User: An exposed glutamate on one helix, met by both antibody chains, marks this site on a Deinococcus response regulator.

The target is: MVIDDDGAERLLLQEITVDLAVEWVMCSGGADAWTYLHTHPVQLPQVILVDLNLTGEQGLDWVRRVRASPAFSALVILVRSGAMRDEQVREAYQAGASGVLMKPQGLLELEVQMAALVAFYRHGAFRFSPIR

The starting Fv is: VH: QVQLVQSGAEMKKPGSSVKVSCKASGGTSRPPYLDWVRQAPGQGLEWMGGIRFLFGTAKYAEKFQGRLTITADRATNTAYMELSSLRFEDTAIYYCARLFIFPRYPDSLDYWGQGTLVTVSS VL: DIVMTQSPLSLPVTPGEPASISCRSNQSFVYSDGISLLNWYLQRPGQSPQVLIYFVSKRVPGVPDRFSGSGSGTDFTLKISRVEAEDVGVYYCMQHDKGIATFGPGTKVDIK

The two are predicted to dock like this:
């Protein structure tokens, strides 16, 4: 799942991962991501990428809300941003983020980052099973 | 700044093959997408196929399936196209290009190689 | 298969006058916020093609603001508000989707 209010950013992720066998759930904000989680309780995302800055509900507030829900509290959530101060990084982990990603400045670097994430969560990462 | 530099012009006979190279230079990141586009004399642009350097996956226009092979060498940042069973109609300028542009990377302006003239004649 | 068409195929213009080129796709590839991977290229005589517009309406840096793109779904338009002599050449639309690219047939813009 990706949560980003910039449609061009969602399109970018889809296009660069087309050969990595990634199934995307594309969300423009916290509201439609929340709706997806509640309407697909047996097909939860393996990884959620949430932009730090969203129109409407801010990314960290969304993370806190998800972590407060017993059905979703163990989902893998990575916070993404073009830039973050050390305090914002600390706040992201305090909110319950599983990790914090910087948006790379180069397209090749973004492709490498996505390939690494796919490899990590496909081949090595332990994932908590959602509640039935 | 990325530049796409292609190999030189080629004279070929019908039934032979041609291999054209395209090297990304300028000391920056290679493009994740590299496409091959040809233009016959007096005709429009025709997409032939494309490849991604990271994954090496090639895609082809249906017209060129079975005759066209696109490869990449990551060590030299060089892509290749090889077109087999050449016909007179394959006489064209062959371009390599980066056709995929994203908002975060819009200031990369040199997306096309200089072109490679391939002439097929008996 | 994606098929791209353009209208007109030949467009004689008087310098200083506006010009408009239409591009149509047989399939819709509209993403969120109306974004499509739809580019416009200009090929001047004797030159390699150059990109003018990407994502339907965004100008590449250095492209004059007399060029504008618009459209959504299957219908796209390139407009030149005031044609200059340097704008002569062939204009192509191109749609890119999942590693596949398709060019329109081109529109030749010439001075009358």
């Amino acid at each position: 799942m990706v949560i980003d209010d910039d449609g061009a950013e969602r399109l970018l992720l889809q296009e660069i991962t087309v050969d990595l066998a990634v199934e995307w759930v594309m969300c423009s904000g916290g509201a439609d991501a929340w709706t997806y989680l509640h309407t697909h309780p047996v097909q939860l995302p393996q990884v959620i990428l949430v932009d730090l800055n969203l129109t409407g509900e801010q990314g960290l507030d969304w993370v806190r809300r998800v972590r407060a829900s017993p059905a979703f509290s163990a989902l893998v959530i990575l916070v993404r941003s073009g830039a973050m101060r050390d305090e914002q990084v600390r706040e992201a982990y305090q909110a319950g983020a599983s990790g914090v990603l910087m948006k790379p400045q180069g397209l090749l670097e973004l492709e490498v980052q996505m390939a690494a994430l796919v490899a990590f969560y496909r081949h090595g990462a332990f994932r908590f099973s959602p509640i039935r | 700044q990325v530049q796409l530099v292609q190999s030189g012009a080629e004279m070929k006979k019908p039934g032979s093959s041609v291999k054209v190279s395209c090297k990304a230079s300028g000391g920056t990141s290679r493009p994740p997408y590299l496409d091959w586009v040809r233009q016959a004399p007096g005709q429009g642009l025709e997409w032939m196929g494309g490849i991604r350097f990271l994954f090496g996956t090639a895609k082809y226009a249906e017209k060129f399936q079975g005759r066209l092979t696109i490869t990449a060498d990551r060590a030299t940042n060089t892509a290749y196209m090889e077109l087999s069973s050449l016909r007179f109609e394959d006489t064209a300028i062959y371009y390599c290009a980066r056709l995929f542009i994203f908002p975060r990377y819009p200031d990369s302006l040199d997306y096309w190689g200089q072109g490679t003239l391939v002439t097929v004649s008996s | 298969d994606i098929v791209m068409t353009q209208s007109p195929l030949s467009l004689p213009v008087t310098p200083g006058e506006p010009a408009s080129i239409s591009c149509r796709s047989n399939q819709s590839f509209v993403y969120s916020d109306g974004i499509s991977l739809l580019n416009w290229y200009l090929q001047r005589p004797g030159q390699s093609p150059q990109v003018l517009i990407y994502f339907v309406s965004k100008r590449v840096p250095g492209v004059p603001d007399r060029f504008s793109g618009s459209g959504s779904g299957t219908d796209f338009t390139l407009k030149i508000s005031r044609v200059e002599a340097e704008d002569v050449g062939v204009y192509y639309c191109m749609q890119h989707d999942k590693g596949i690219a398709t060019f329109g047939p081109g529109t030749k813009v010439d001075i009358k």

How do they meet?

Advisor: The structures and outcomes here are all predictions, with no experimental affinity data behind them. Numbering runs sequentially along each chain, and residues not marked heavy or light are the target's. That glutamate, Glu15, shares a helix with Glu9, Arg10, Leu11 and Leu12. The light chain covers one side of this helix, while the heavy chain reaches across to Leu107 and Glu111 on another.

User: Heavy Leu54 rests against Glu111 and Val112, and heavy Arg104 pairs with Glu9. Tell me what heavy L54K + R104N does to predicted affinity.

Advisor: Lowers it. The candidate has no reliable pose, so its contacts cannot explain why, and neither mutation can be singled out.

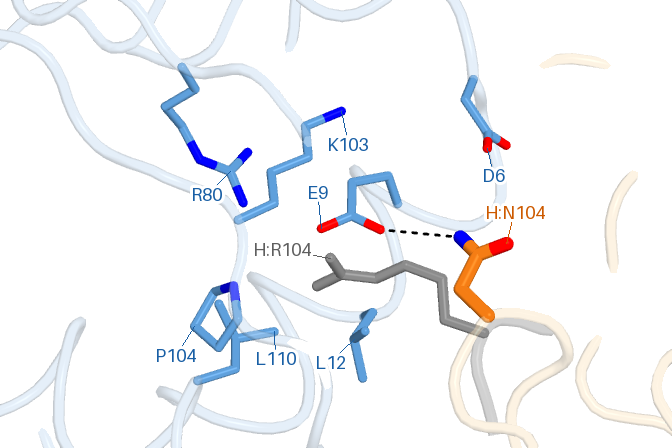
Heavy R104N near Asp6, Glu9 and Leu12, with the old side chain gray, the new one orange and target residues blue. The close-ups each come from a single predicted structure, whose polar contacts are dashed; the description keeps to bonds found in a majority of the models.

User: Heavy Tyr33 hydrogen-bonds to the Glu15 backbone, light Ser32 to Arg10, and heavy Arg104 has its Glu9 salt bridge. Is heavy Y33G + heavy R104Y + light S32R a predicted improvement over the incumbent?

Advisor: No, it's a step backward. Heavy Gly33 has no lasting contact, heavy Tyr104 lies against Asp6 and Glu9, bonding to the former, and light Arg32 reaches the Met26 backbone. Heavy Arg52 loses Asp19. Weaker charge pairing may contribute.

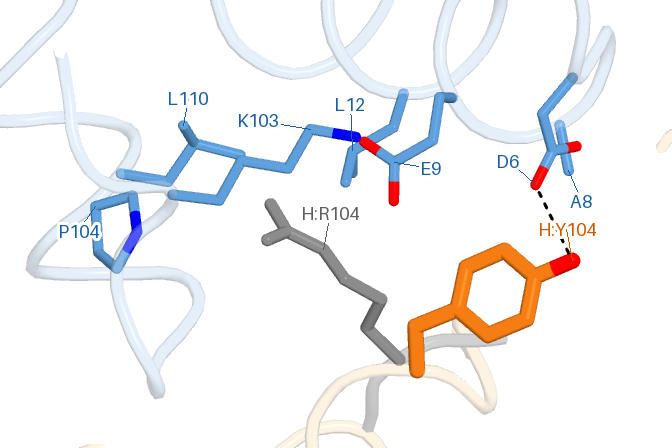
Heavy R104Y beside Asp6, Ala8 and Glu9.

User: Heavy Arg52 bonds to the Glu15 backbone and pairs with Asp19, as heavy Arg104 does with Glu9. Good or bad for predicted binding: heavy R52Y + R104K?

Advisor: Bad. No dependable pose emerges. Lysine keeps its position's charge, whereas tyrosine removes one from an acidic patch, so I suspect heavy R52Y, though it is not isolated.

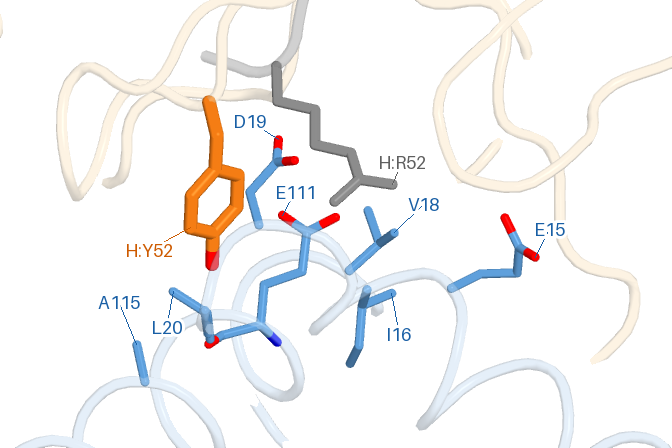
Heavy R52Y near Glu15, Asp19 and Glu111.

User: Heavy Leu54 touches Glu111 and Val112, light Ser32 bonds to Arg10, and light Lys98 touches Val18 while its backbone bonds to Glu15. Briefly: heavy L54R + light S32D + light K98Y and modelled binding?

Advisor: Impairs it. Heavy Arg54 keeps only Glu111, light Asp32 finds no stable partner, and light Tyr98 settles against Leu11 and Glu15. Heavy Lys59 also loses its bridge to Asp19. Both charged replacements for heavy Leu54 occur in weaker candidates, hinting that Val112 prefers a nonpolar neighbour.

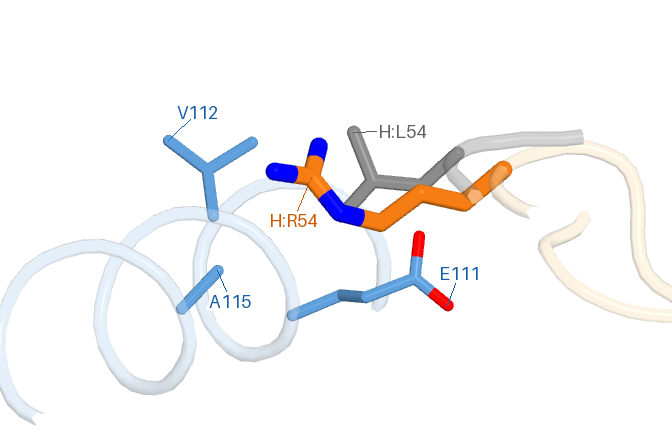
Heavy L54R near Glu111, Val112 and Ala115.

User: Heavy Pro32 sits against Leu107, and light Ser32 bonds to Arg10. What happens to predicted binding if we go with heavy P32S + light S32D?

Advisor: It improves, and this candidate becomes the incumbent. Heavy Ser32 touches both Leu107 and Leu108, and light Asp32 forms a salt bridge with Arg10. Losing proline may let the loop settle closer. The same aspartate found no partner in the previous candidate, so its role seems to depend on context.

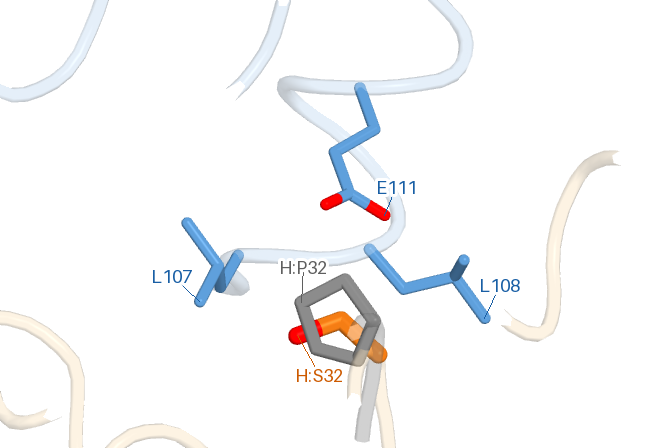
Heavy P32S beside Leu107 and Leu108.

User: Heavy Arg52 now touches Ile16 and bridges Asp19 and Glu111. Heavy Tyr105 lies among Leu12, Gln105, Gly106, Leu107 and Leu110, and light Lys98 meets Glu15 and Val18. Should heavy R52H + heavy Y105I + light K98N be avoided?

Advisor: Yes, predicted binding drops sharply, and the pose becomes uncertain. Removing positive charges from an acidic surface and an aromatic ring from between the helices could each be costly.

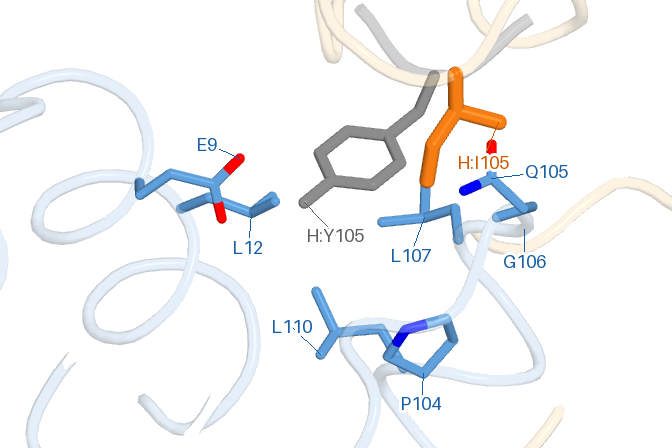
Heavy Y105I near Leu12, Gln105, Leu107 and Leu110.

User: Light Asp32 pairs with Arg10, while light Asp97 sits near the like charge of Glu15. Tell me what light D32L + D97L does to predicted affinity.

Advisor: Leaves it about unchanged, so the incumbent stays. Light Leu32 only grazes Arg10 and Ser28, light Leu97 grazes Glu15, and heavy Asp107 loses Gly106 and Leu107. Relieved repulsion may offset the lost attractions, or neither light-chain charge may matter much.

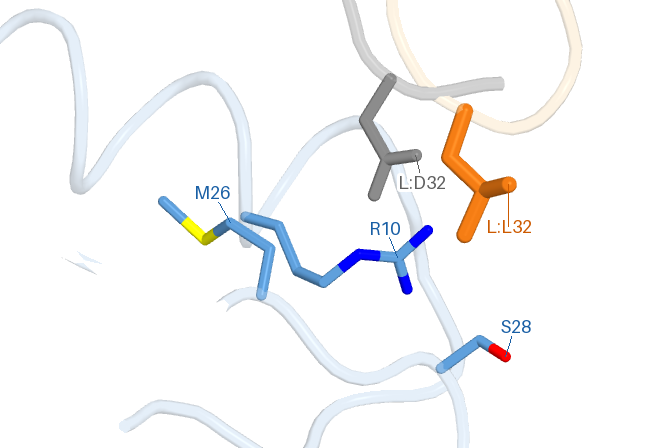
Light D32L near Arg10, Met26 and Ser28.

User: Heavy Phe102 covers Leu12, and light Leu37 touches Leu11 and Glu15. Heavy Asp107, near Glu109, touches Gly106 and bonds to the backbone of Leu107 and Leu108. Is heavy F102R + heavy D107Y + light L37W a predicted improvement?

Advisor: No, it's a large step backward. Heavy Arg102 pairs with Glu9 but approaches Arg80, while heavy Arg104 loses Glu9 and heavy Tyr105 loses Leu12. Heavy Tyr107 holds nothing consistently, and light Trp37 keeps the old contacts. Likely costs are a charge among leucines and the loss of an aspartate suited to capping a helix's first turn.

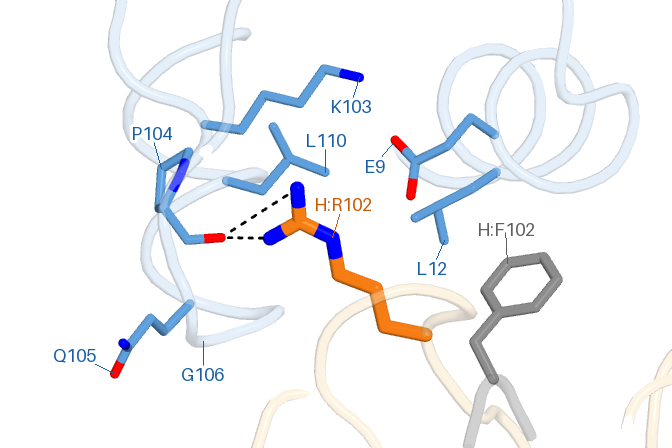
Heavy F102R near Glu9, Leu12, Pro104 and Leu110.

User: Heavy Pro31, Pro106 and Ser108 just brush Leu108, Gln105 and Leu107, respectively. Good or bad for predicted binding: heavy P31I + P106R + S108G?

Advisor: Good, and all three carry forward. Heavy Arg106 lies along Gln105, bonds to it backbone to backbone, and pairs with Glu109. Heavy Ile31 and Gly108 remain marginal. Arginine is the plausible contributor, offering a charge and a backbone NH that proline lacks, but it is not tested alone.

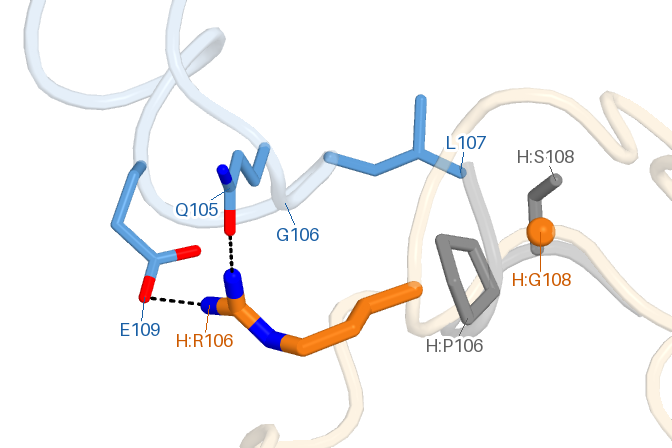
Heavy P106R + S108G near Gln105, Leu107 and Glu109.

User: Heavy Arg52 pairs with Glu111. Heavy Tyr105 keeps its place between the helices and now bonds to Glu9. Light Tyr31 touches Leu11 and Gln14 and bonds to Glu15. Briefly: heavy R52A + heavy Y105T + light Y31F and modelled binding?

Advisor: Impairs it badly. Heavy Ala52 loses contact, and heavy Thr105 merely skims Gln105. Light Phe31 lies against Arg10, Leu11, Gln14 and Met26. The missing salt bridge and ring are likely culprits, as both large setbacks involving heavy Tyr105 mutations also remove heavy Arg52.

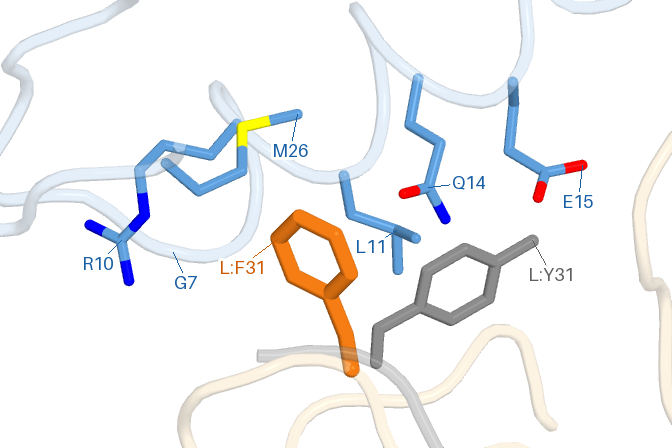
Light Y31F near Arg10, Leu11, Gln14, Glu15 and Met26.

User: Heavy Tyr33 now only brushes Leu107, and light Tyr31 still meets Leu11, Gln14 and Glu15. What happens to predicted binding with heavy Y33G + light Y31F?

Advisor: It improves, giving a new incumbent. Light Phe31 gives up the Glu15 hydrogen bond and adds Arg10 and Met26, which may suit a nonpolar ring. Heavy Gly33 makes no persistent contact, but heavy Phe100 gains Leu107. Both mutations appeared in weaker candidates, which suggests their companions caused those losses, though context may matter.

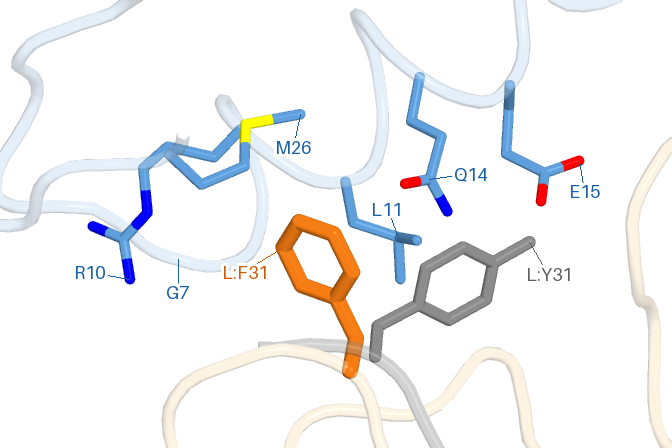
Light Y31F beside Arg10, Leu11, Gln14 and Met26.

User: Heavy Arg104 pairs with Glu9, and light Asp33 with Arg10. Should heavy R104G + light D33E be avoided?

Advisor: Not necessarily; it's predicted to be neutral, and the incumbent stays. Light Glu33 keeps the Arg10 bridge, while heavy Gly104 leaves Glu9. Heavy Arg104 therefore looks dispensable here, so its loss need not explain the earlier setbacks.

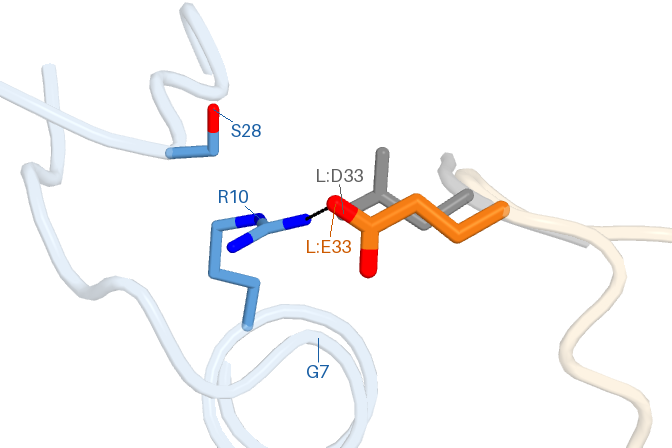
Light D33E near Gly7, Arg10 and Ser28.

User: Light Ser36 grazes Leu11, and light Leu37 rests against Leu11 and Glu15. Tell me what light S36A + L37R does to predicted affinity.

Advisor: Lowers it. Light Ala36 loses touch, while light Arg37 keeps the old contacts, bonds to Gln14 and pairs with Glu15. Heavy Arg104 also nears the like charge of Lys103. The added bonds do not explain a loss; perhaps shielding a charge from water beside Leu11 costs more than they return.

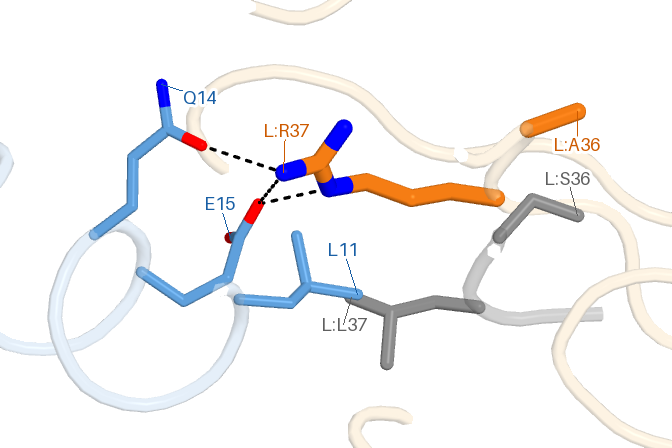
Light S36A + L37R near Leu11, Gln14 and Glu15.

User: Heavy Phe102 covers Ala8, Glu9 and Leu12, light Asp32 now just skims Arg10 and Met26, and light Asp97 remains near Glu15. Is heavy F102Y + light D32W + light D97F a predicted improvement?

Advisor: No, it's a step backward. Heavy Tyr102 keeps Leu12 but trades Ala8 and Glu9 for Leu107, which heavy Phe100 loses. Light Trp32 finds no steady partner, and light Phe97 hardly reaches Glu15. The extra hydroxyl may shift the heavy-chain ring, while the light-chain rings add bulk with little contact.

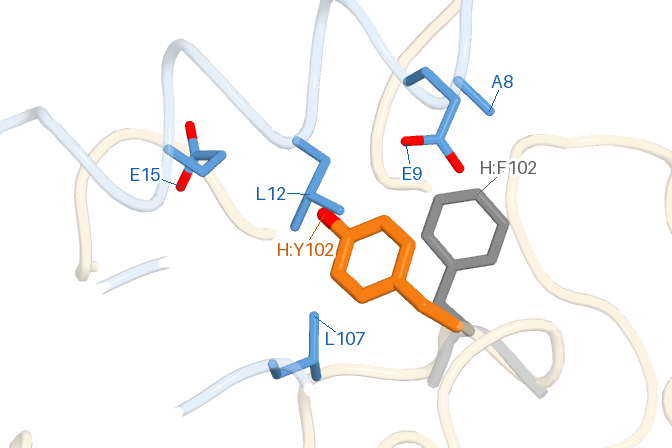
Heavy F102Y near Ala8, Glu9, Leu12 and Leu107.

User: Which design comes out best overall?

Advisor: The one with heavy P31I + P32S + Y33G + P106R + S108G and light Y31F + S32D. It is predicted to bind far better than the start, with moderate confidence in the interface.

Its sequence is: VH: QVQLVQSGAEMKKPGSSVKVSCKASGGTSRISGLDWVRQAPGQGLEWMGGIRFLFGTAKYAEKFQGRLTITADRATNTAYMELSSLRFEDTAIYYCARLFIFPRYRDGLDYWGQGTLVTVSS VL: DIVMTQSPLSLPVTPGEPASISCRSNQSFVFDDGISLLNWYLQRPGQSPQVLIYFVSKRVPGVPDRFSGSGSGTDFTLKISRVEAEDVGVYYCMQHDKGIATFGPGTKVDIK

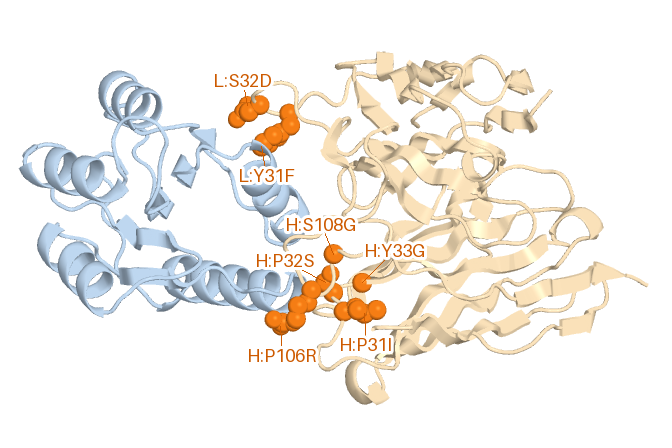
The final complex, with the target pale blue, the binder pale orange and side chains that differ from the start as orange spheres.

User: What does this target want from a binder?

Advisor: The predictions favor an aromatic core, with heavy Phe100, Phe102 and Tyr105 over Leu12 and Leu107. They favor nonpolar side chains at heavy 54 and 55 for Val112 and Leu20, and at light 31 and 37 for Leu11.

Around these, they favor matched charges: heavy Arg52 for Glu111, heavy Lys59 for Asp19, heavy Arg106 for Glu109, and an acid at light 33 for Arg10. Heavy Asp107 suits the exposed backbone at Leu107 and Leu108, and light Lys98 holds Glu15 through its backbone. Small residues suit heavy 32 and 33, while heavy 104 and light 32 seem more forgiving.

They argue against replacing heavy Arg52, shrinking heavy Tyr105, or putting positive charges at heavy 54, heavy 102 or light 37, even where a new salt bridge forms. Because every candidate combines mutations, each single-position preference remains an inference.